The target is the cell division protein ZapA from Eubacteriales: MSDELNLVDVEINGVRYTLKGDTSPENIFKMSRHVDEQIKLVMRRNPRLSLYKAAVLVALNITEELFILREEYDSLVQILEPESKPNK

Our starting design is a 66-residue minibinder: PSPEELAERARNKIYLLMIFTLIAELSQLGEPARRTARGLDENGRPVVIEVTISAERARRARRQRQ

Backbone model:
């Protein structure tokens, strides 16, 4: 129940954060590395951006990717759930 | 790809989106803070991330332009 949750300390664009989640510490660390990389990429291509704006820009991109995945998932699951289950 | 693969990809995108969103929010506060995001994945399972920013960096984040 009250298991000790691992806190993962990470640095993102020179700012230190502590992350905790309902996934493994290894996955949290991997995701934090990806976050740092994406923010740095955006800021390198647009040097005037603040951390806030860079994070917002990447979040918008992730949101679009998520919508595409969700549409694909919903379409596939709906095909599989009705009685007429396509084999392909 | 399989529904299971798509769901896993979506779950990972949800975690990333939460992290980016919380970092953006925290960077605007300019003080030590802790924020939690909660949601559900494609299978109805919880997805939870908490982010905390240290005091020494909170003041820097607040002073950046928006």

The site has two parts. ZapA's helices offer a long, largely hydrophobic surface to the binder's first helix, while a ZapA strand pairs with the binder's second strand, backbone to backbone. All structures and outcomes here are predicted rather than measured, and real binding may differ.

Each mutant is built on the best design so far and compared with it, and a substitution is carried forward only if it ranks higher.

We begin with p.Tyr15Leu, in the first helix, where the tyrosine hydrogen-bonds to target Asp22 and rests against Thr23 and Met31. Predicted affinity decreases. Leucine still reaches Thr23 and Met31, but it cannot make the hydrogen bond, which probably accounts for the loss.

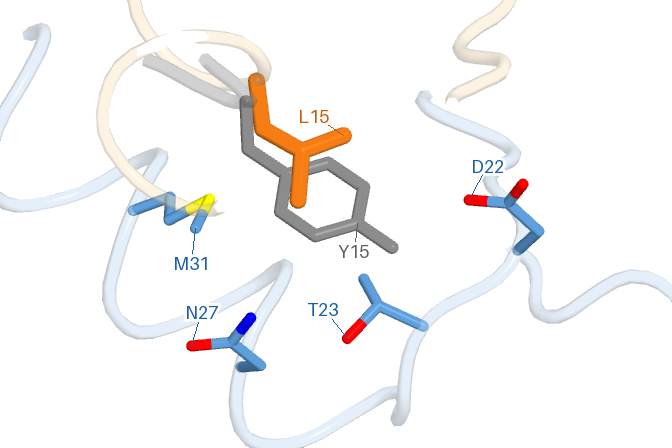
Here is p.Tyr15Leu, with the old side chain in gray, the new one in orange, and target Asp22, Thr23, Asn27 and Met31 in blue. These views use one predicted model apiece and draw its polar contacts as dashes; the text follows the consensus of the predictions, so the two can differ.

Next door, p.Ile14Glu replaces an isoleucine that leans on target Leu66. This mutant is a far poorer predicted binder. It has no reliable placement on ZapA, so we cannot read its contacts, but a charge pressed against a leucine is likely to be costly.

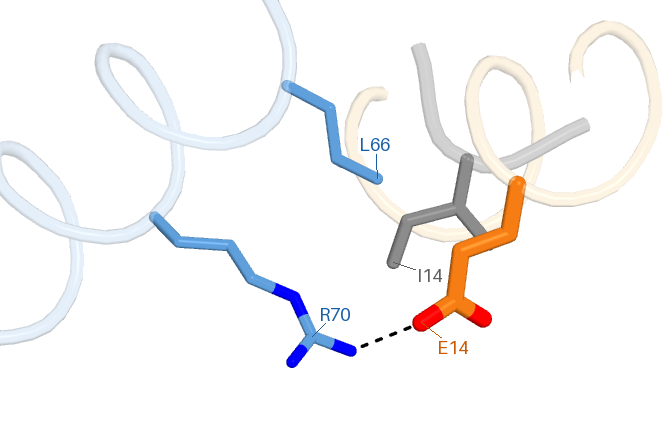
We see p.Ile14Glu with target Leu66 and Arg70.

In the first strand, p.Leu40Met changes a residue that only grazes target Arg70. The ranking hardly moves. Methionine grazes it too, suggesting that either hydrophobic side chain will do at this margin.

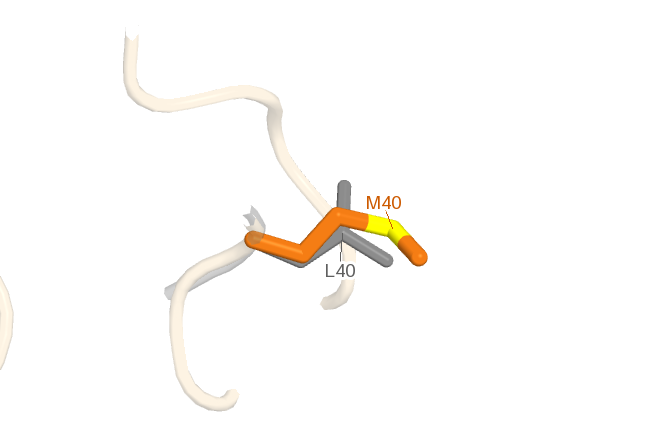
This is p.Leu40Met, with no target residue near enough to draw.

With p.Gln66Arg we go to the binder's C terminus, where glutamine has no lasting contact with ZapA. Predicted affinity stays about the same. Arginine finds no partner either, so its charge presumably goes unused.

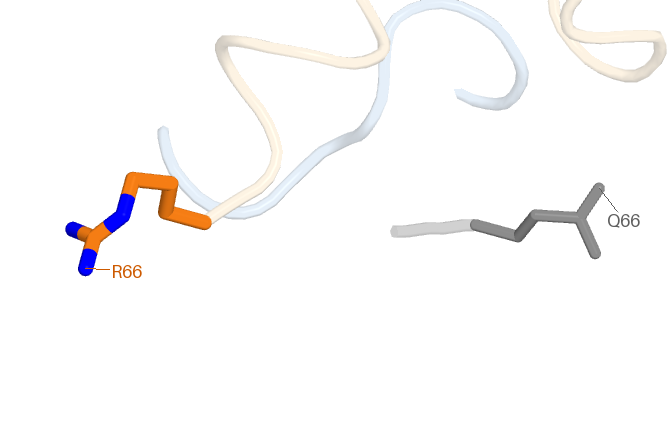
For p.Gln66Arg, the old binder is overlaid on the new pose, with no target residue in range.

Now take p.Ile49Asp, in the second strand, where isoleucine just brushes target Lys20 and Gly21. The substitution is expected to hurt badly, and no dependable complex emerges. Such light contacts do not explain so large a loss. Isoleucine favors strands and may support the binder's own fold, jobs that aspartate does poorly.

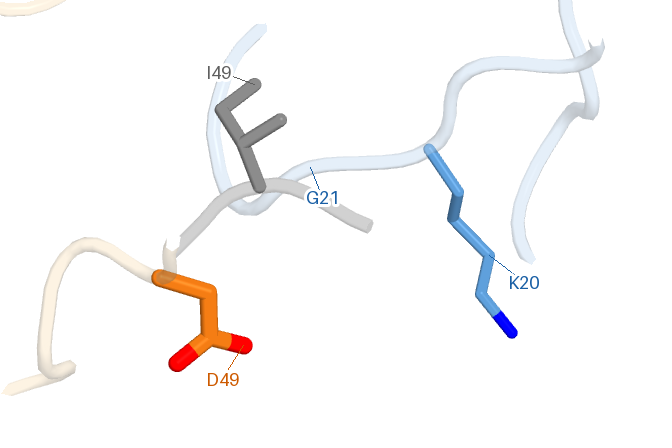
The p.Ile49Asp mutant is laid onto the earlier pose, beside target Lys20 and Gly21.

Back in the first helix, p.Leu17Asp alters a leucine that sits against target Ala59. The mutant ranks far lower, and its position on ZapA is uncertain. The likely problem is the cost of stripping water from a carboxylate to bury it on a nonpolar surface.

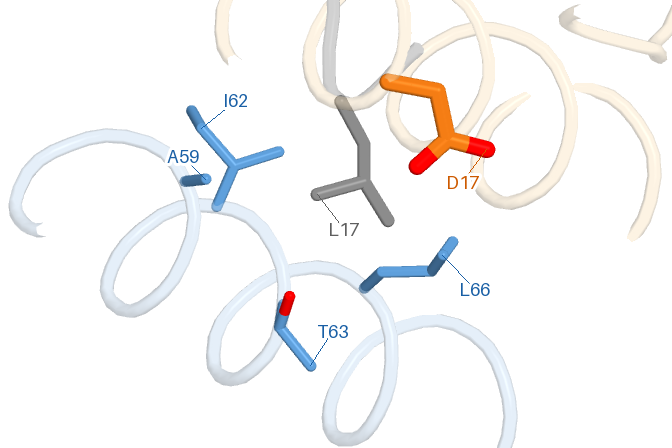
The p.Leu17Asp mutant is laid onto the earlier pose, with target Ala59, Ile62, Thr63 and Leu66.

We return to the isoleucine on target Leu66 with p.Ile14Val. Predicted affinity is essentially unchanged. Valine keeps that contact, so, set beside glutamate, it suggests that nonpolar character matters here more than exact size.

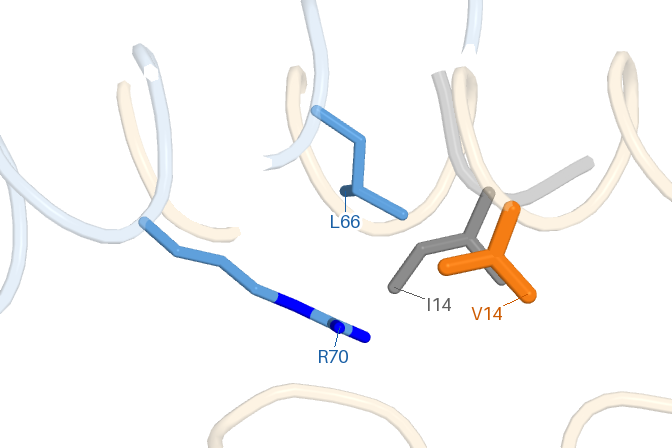
Target Leu66 and Arg70 accompany p.Ile14Val.

In the second helix, p.Glu56Asp shortens a side chain that has no stable partner on ZapA. The two designs rank about level. Aspartate keeps the charge and likewise stays unengaged, so the target probably sees little difference.

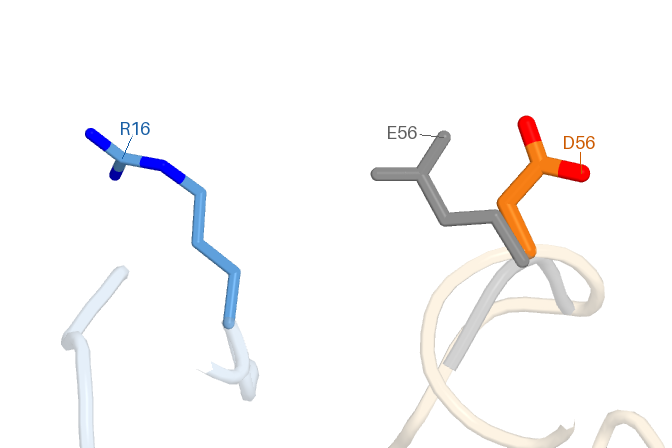
This view shows p.Glu56Asp and target Arg16.

Consider p.Ile23Tyr, where the first helix meets target Ile12, Tyr17 and Leu51. The result is a poorer predicted binder. Tyrosine keeps those neighbors and adds Ile39, but amid other shifts binder Phe20 loses target Gln38 and Ala59, and binder Ser27 loses target Leu51. The larger ring may be disturbing the fit around it.

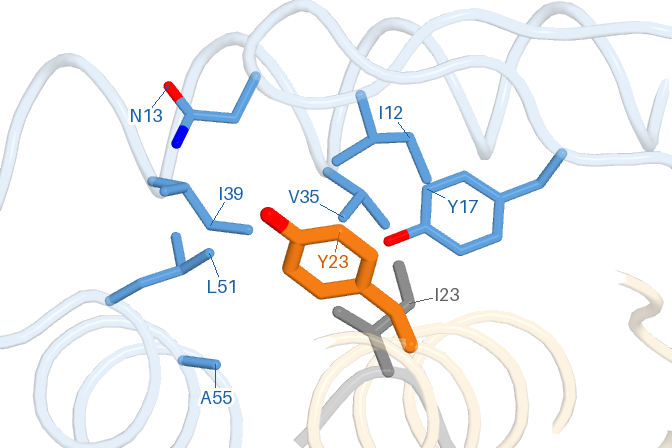
Around p.Ile23Tyr are target residues including Ile12, Tyr17, Ile39 and Leu51.

At the end of the second helix, p.Arg65Ser replaces an arginine in glancing contact with target Ser50. Predicted affinity increases, and we keep the substitution. Serine makes hydrogen bonds with target Ser50 and the backbone of Tyr52, while binder Arg60 and Gln64 bond to the backbones of target Gly14 and Leu51, respectively. Those bonds need not be the cause; simply removing a long, charged side chain may let this helix settle.

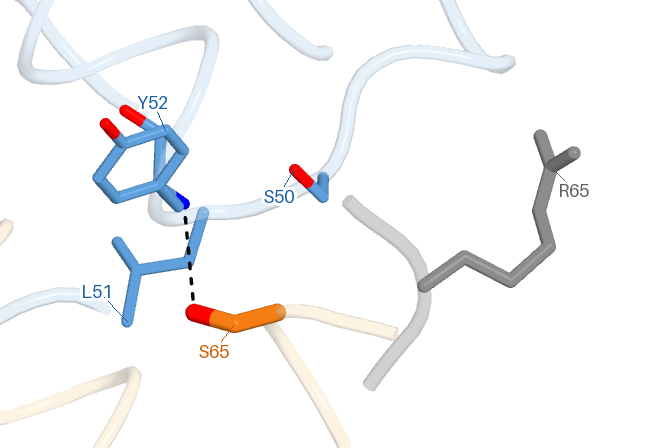
For p.Arg65Ser, the old binder is overlaid on the new pose, by target Ser50, Leu51 and Tyr52.

On that background, p.Arg60Glu reverses the charge of the residue that bonds to target Gly14 and lies against Val15. There is no appreciable change in rank. Glutamate loses the bond but still meets Val15, so the bond appears dispensable.

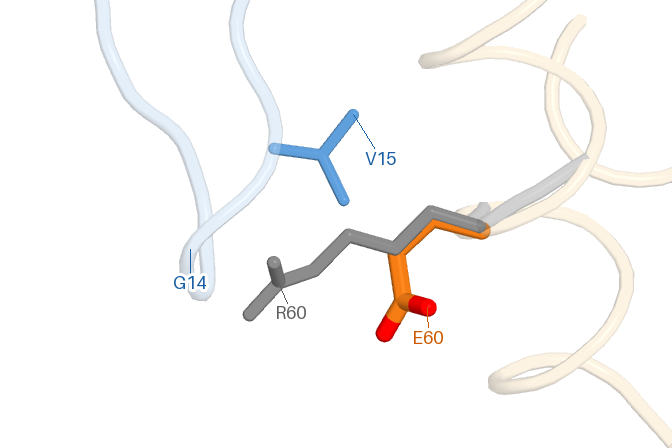
Here p.Arg60Glu appears with target Gly14 and Val15.

The substitution p.Tyr15Phe removes just the hydroxyl from the tyrosine that contacts target Asp22, Thr23 and Met31. Predicted affinity decreases sharply. Phenylalanine retains only Met31, and contacts elsewhere in the binder slip too. Both replacements here give up the Asp22 hydrogen bond, pointing to the hydroxyl's importance; leucine's hold on Thr23 may partly explain its smaller penalty.

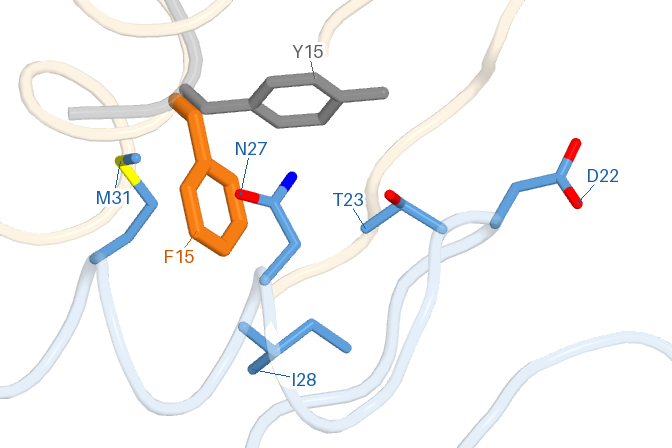
We see p.Tyr15Phe among target Asp22, Thr23, Asn27, Ile28 and Met31.

Further along the first helix, p.Phe20Ala removes a ring that touches target Val35, Gln38, Ile39, Ala55, Val58, Ala59 and Ile62. This mutant is a better predicted binder and becomes the best design so far. Alanine touches only Ala59, but binder Leu16 now reaches target Ile62, and binder Ala24 reaches target Ala55. Perhaps the ring, for all its contacts, keeps the helix from seating closely.

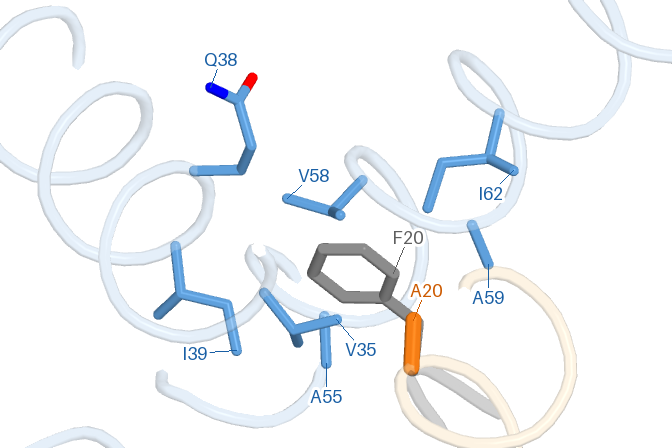
Target residues around p.Phe20Ala include Val35, Ile39, Ala55, Ala59 and Ile62.

Beside it, p.Ile19Leu reshapes a side chain nestled against target Leu19, Met31 and Val35. It is expected neither to help nor to hurt. The new leucine trades target Met31 for Ser32 and keeps the others, apparently an even exchange.

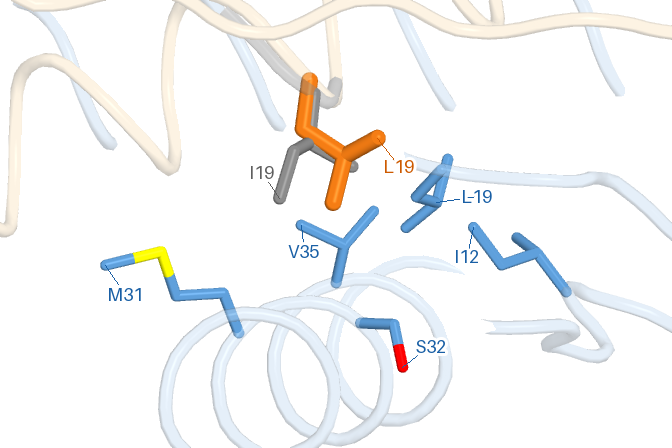
The binder's p.Ile19Leu is shown with target Ile12, Leu19, Met31, Ser32 and Val35.

In the second strand, p.Val48Met changes a valine that touches target Asp22 and hydrogen-bonds to it through the backbone. Predicted affinity holds steady. Methionine now lies against target Gly21 and preserves the backbone bonds, which are probably what counts here.

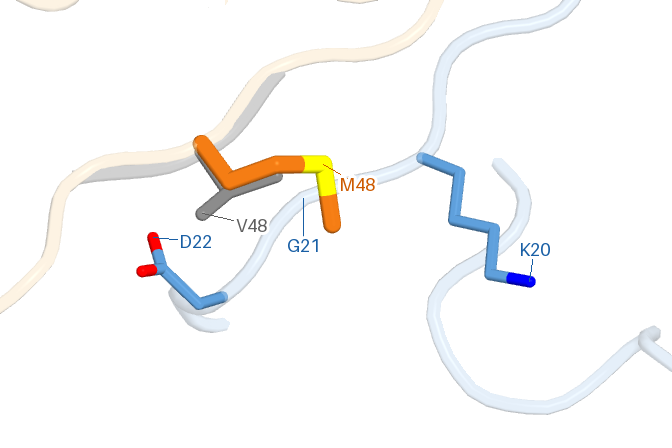
This is p.Val48Met alongside target Lys20, Gly21 and Asp22.

Near the N terminus, p.Ser2Met replaces a serine that skims target Leu76. The mutant ranks much the same. Methionine also makes only slight contact, so its extra hydrophobic surface seems to buy nothing.

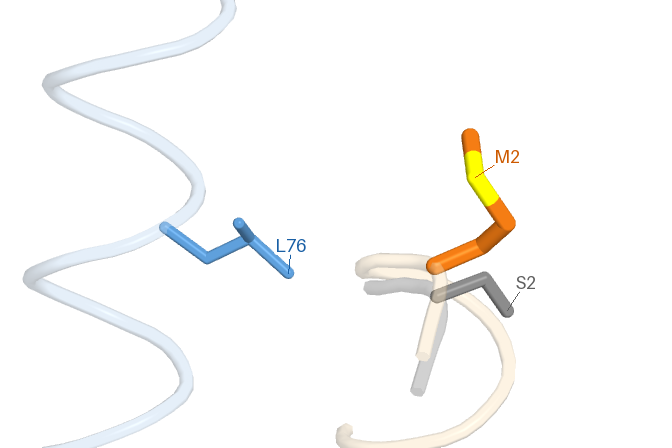
Target Leu76 is drawn next to p.Ser2Met.

With p.Ser65Leu we revisit the serine that hydrogen-bonds to target Ser50 and Tyr52 and rests on the latter. Predicted binding is about equal. Leucine has no persistent contact with ZapA, which suggests that the earlier gain owes more to losing arginine than to serine's bonds.

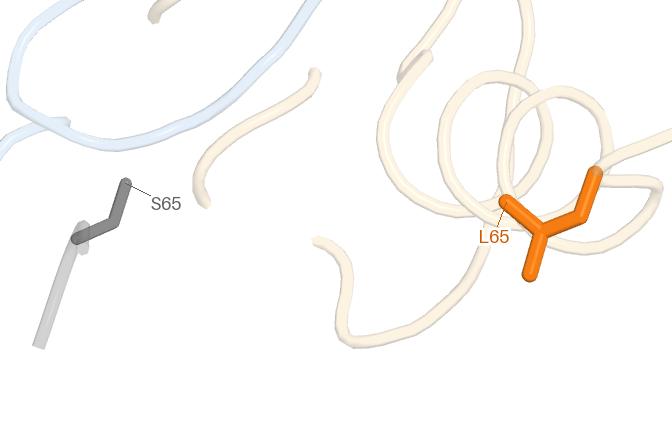
For p.Ser65Leu, the old binder is overlaid on the new pose, with no target residue close enough to show.

Also in the second helix, p.Arg57Gln replaces an arginine lying near another positive charge, target Arg16. The substitution is expected to help, and we keep it. Glutamine settles against Arg16 and hydrogen-bonds to its backbone, plausibly turning a repulsion into a favorable contact.

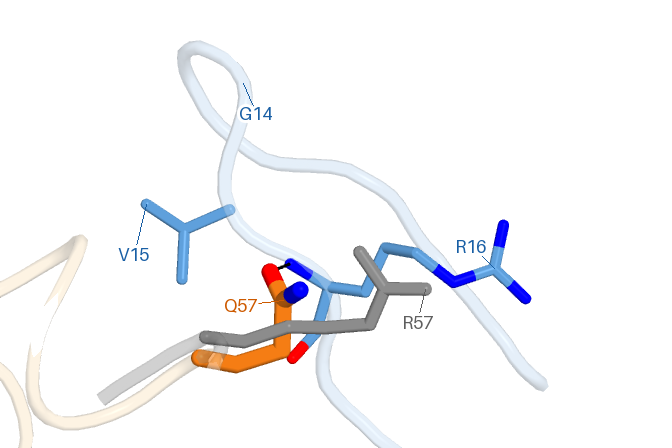
Here is p.Arg57Gln with target Gly14, Val15 and Arg16.

The best design overall combines p.Arg65Ser, p.Phe20Ala and p.Arg57Gln. It ranks far above the start, and its interface is predicted with confidence.

Its sequence is: PSPEELAERARNKIYLLMIATLIAELSQLGEPARRTARGLDENGRPVVIEVTISAEQARRARRQSQ

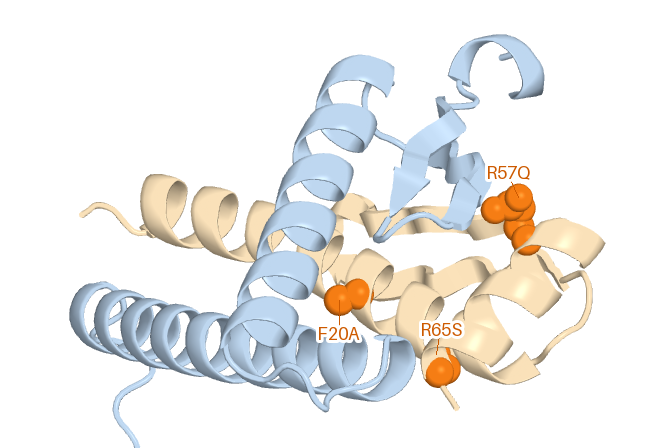
The whole complex shows ZapA in pale blue and the binder in pale orange, with side chains that differ from the start as orange spheres.

So what does ZapA want from a binder? Along the first helix, the predictions favor nonpolar side chains: isoleucine or valine at 14, leucine at 17, and isoleucine or leucine at 19. Fit appears to matter more than bulk, with alanine preferred to phenylalanine at 20 and isoleucine to tyrosine at 23. At 15 they favor tyrosine, whose hydroxyl reaches target Asp22.

In the second strand, they favor backbone pairing with ZapA, with isoleucine retained at binder position 49. In the second helix, they favor neutral residues at two places: glutamine at 57, opposite target Arg16, and serine or leucine at 65. What they advise against is an acidic side chain at binder position 14, 17 or 49, a large ring at 20 or 23, arginine at 57 or 65, and the loss of the hydroxyl at 15.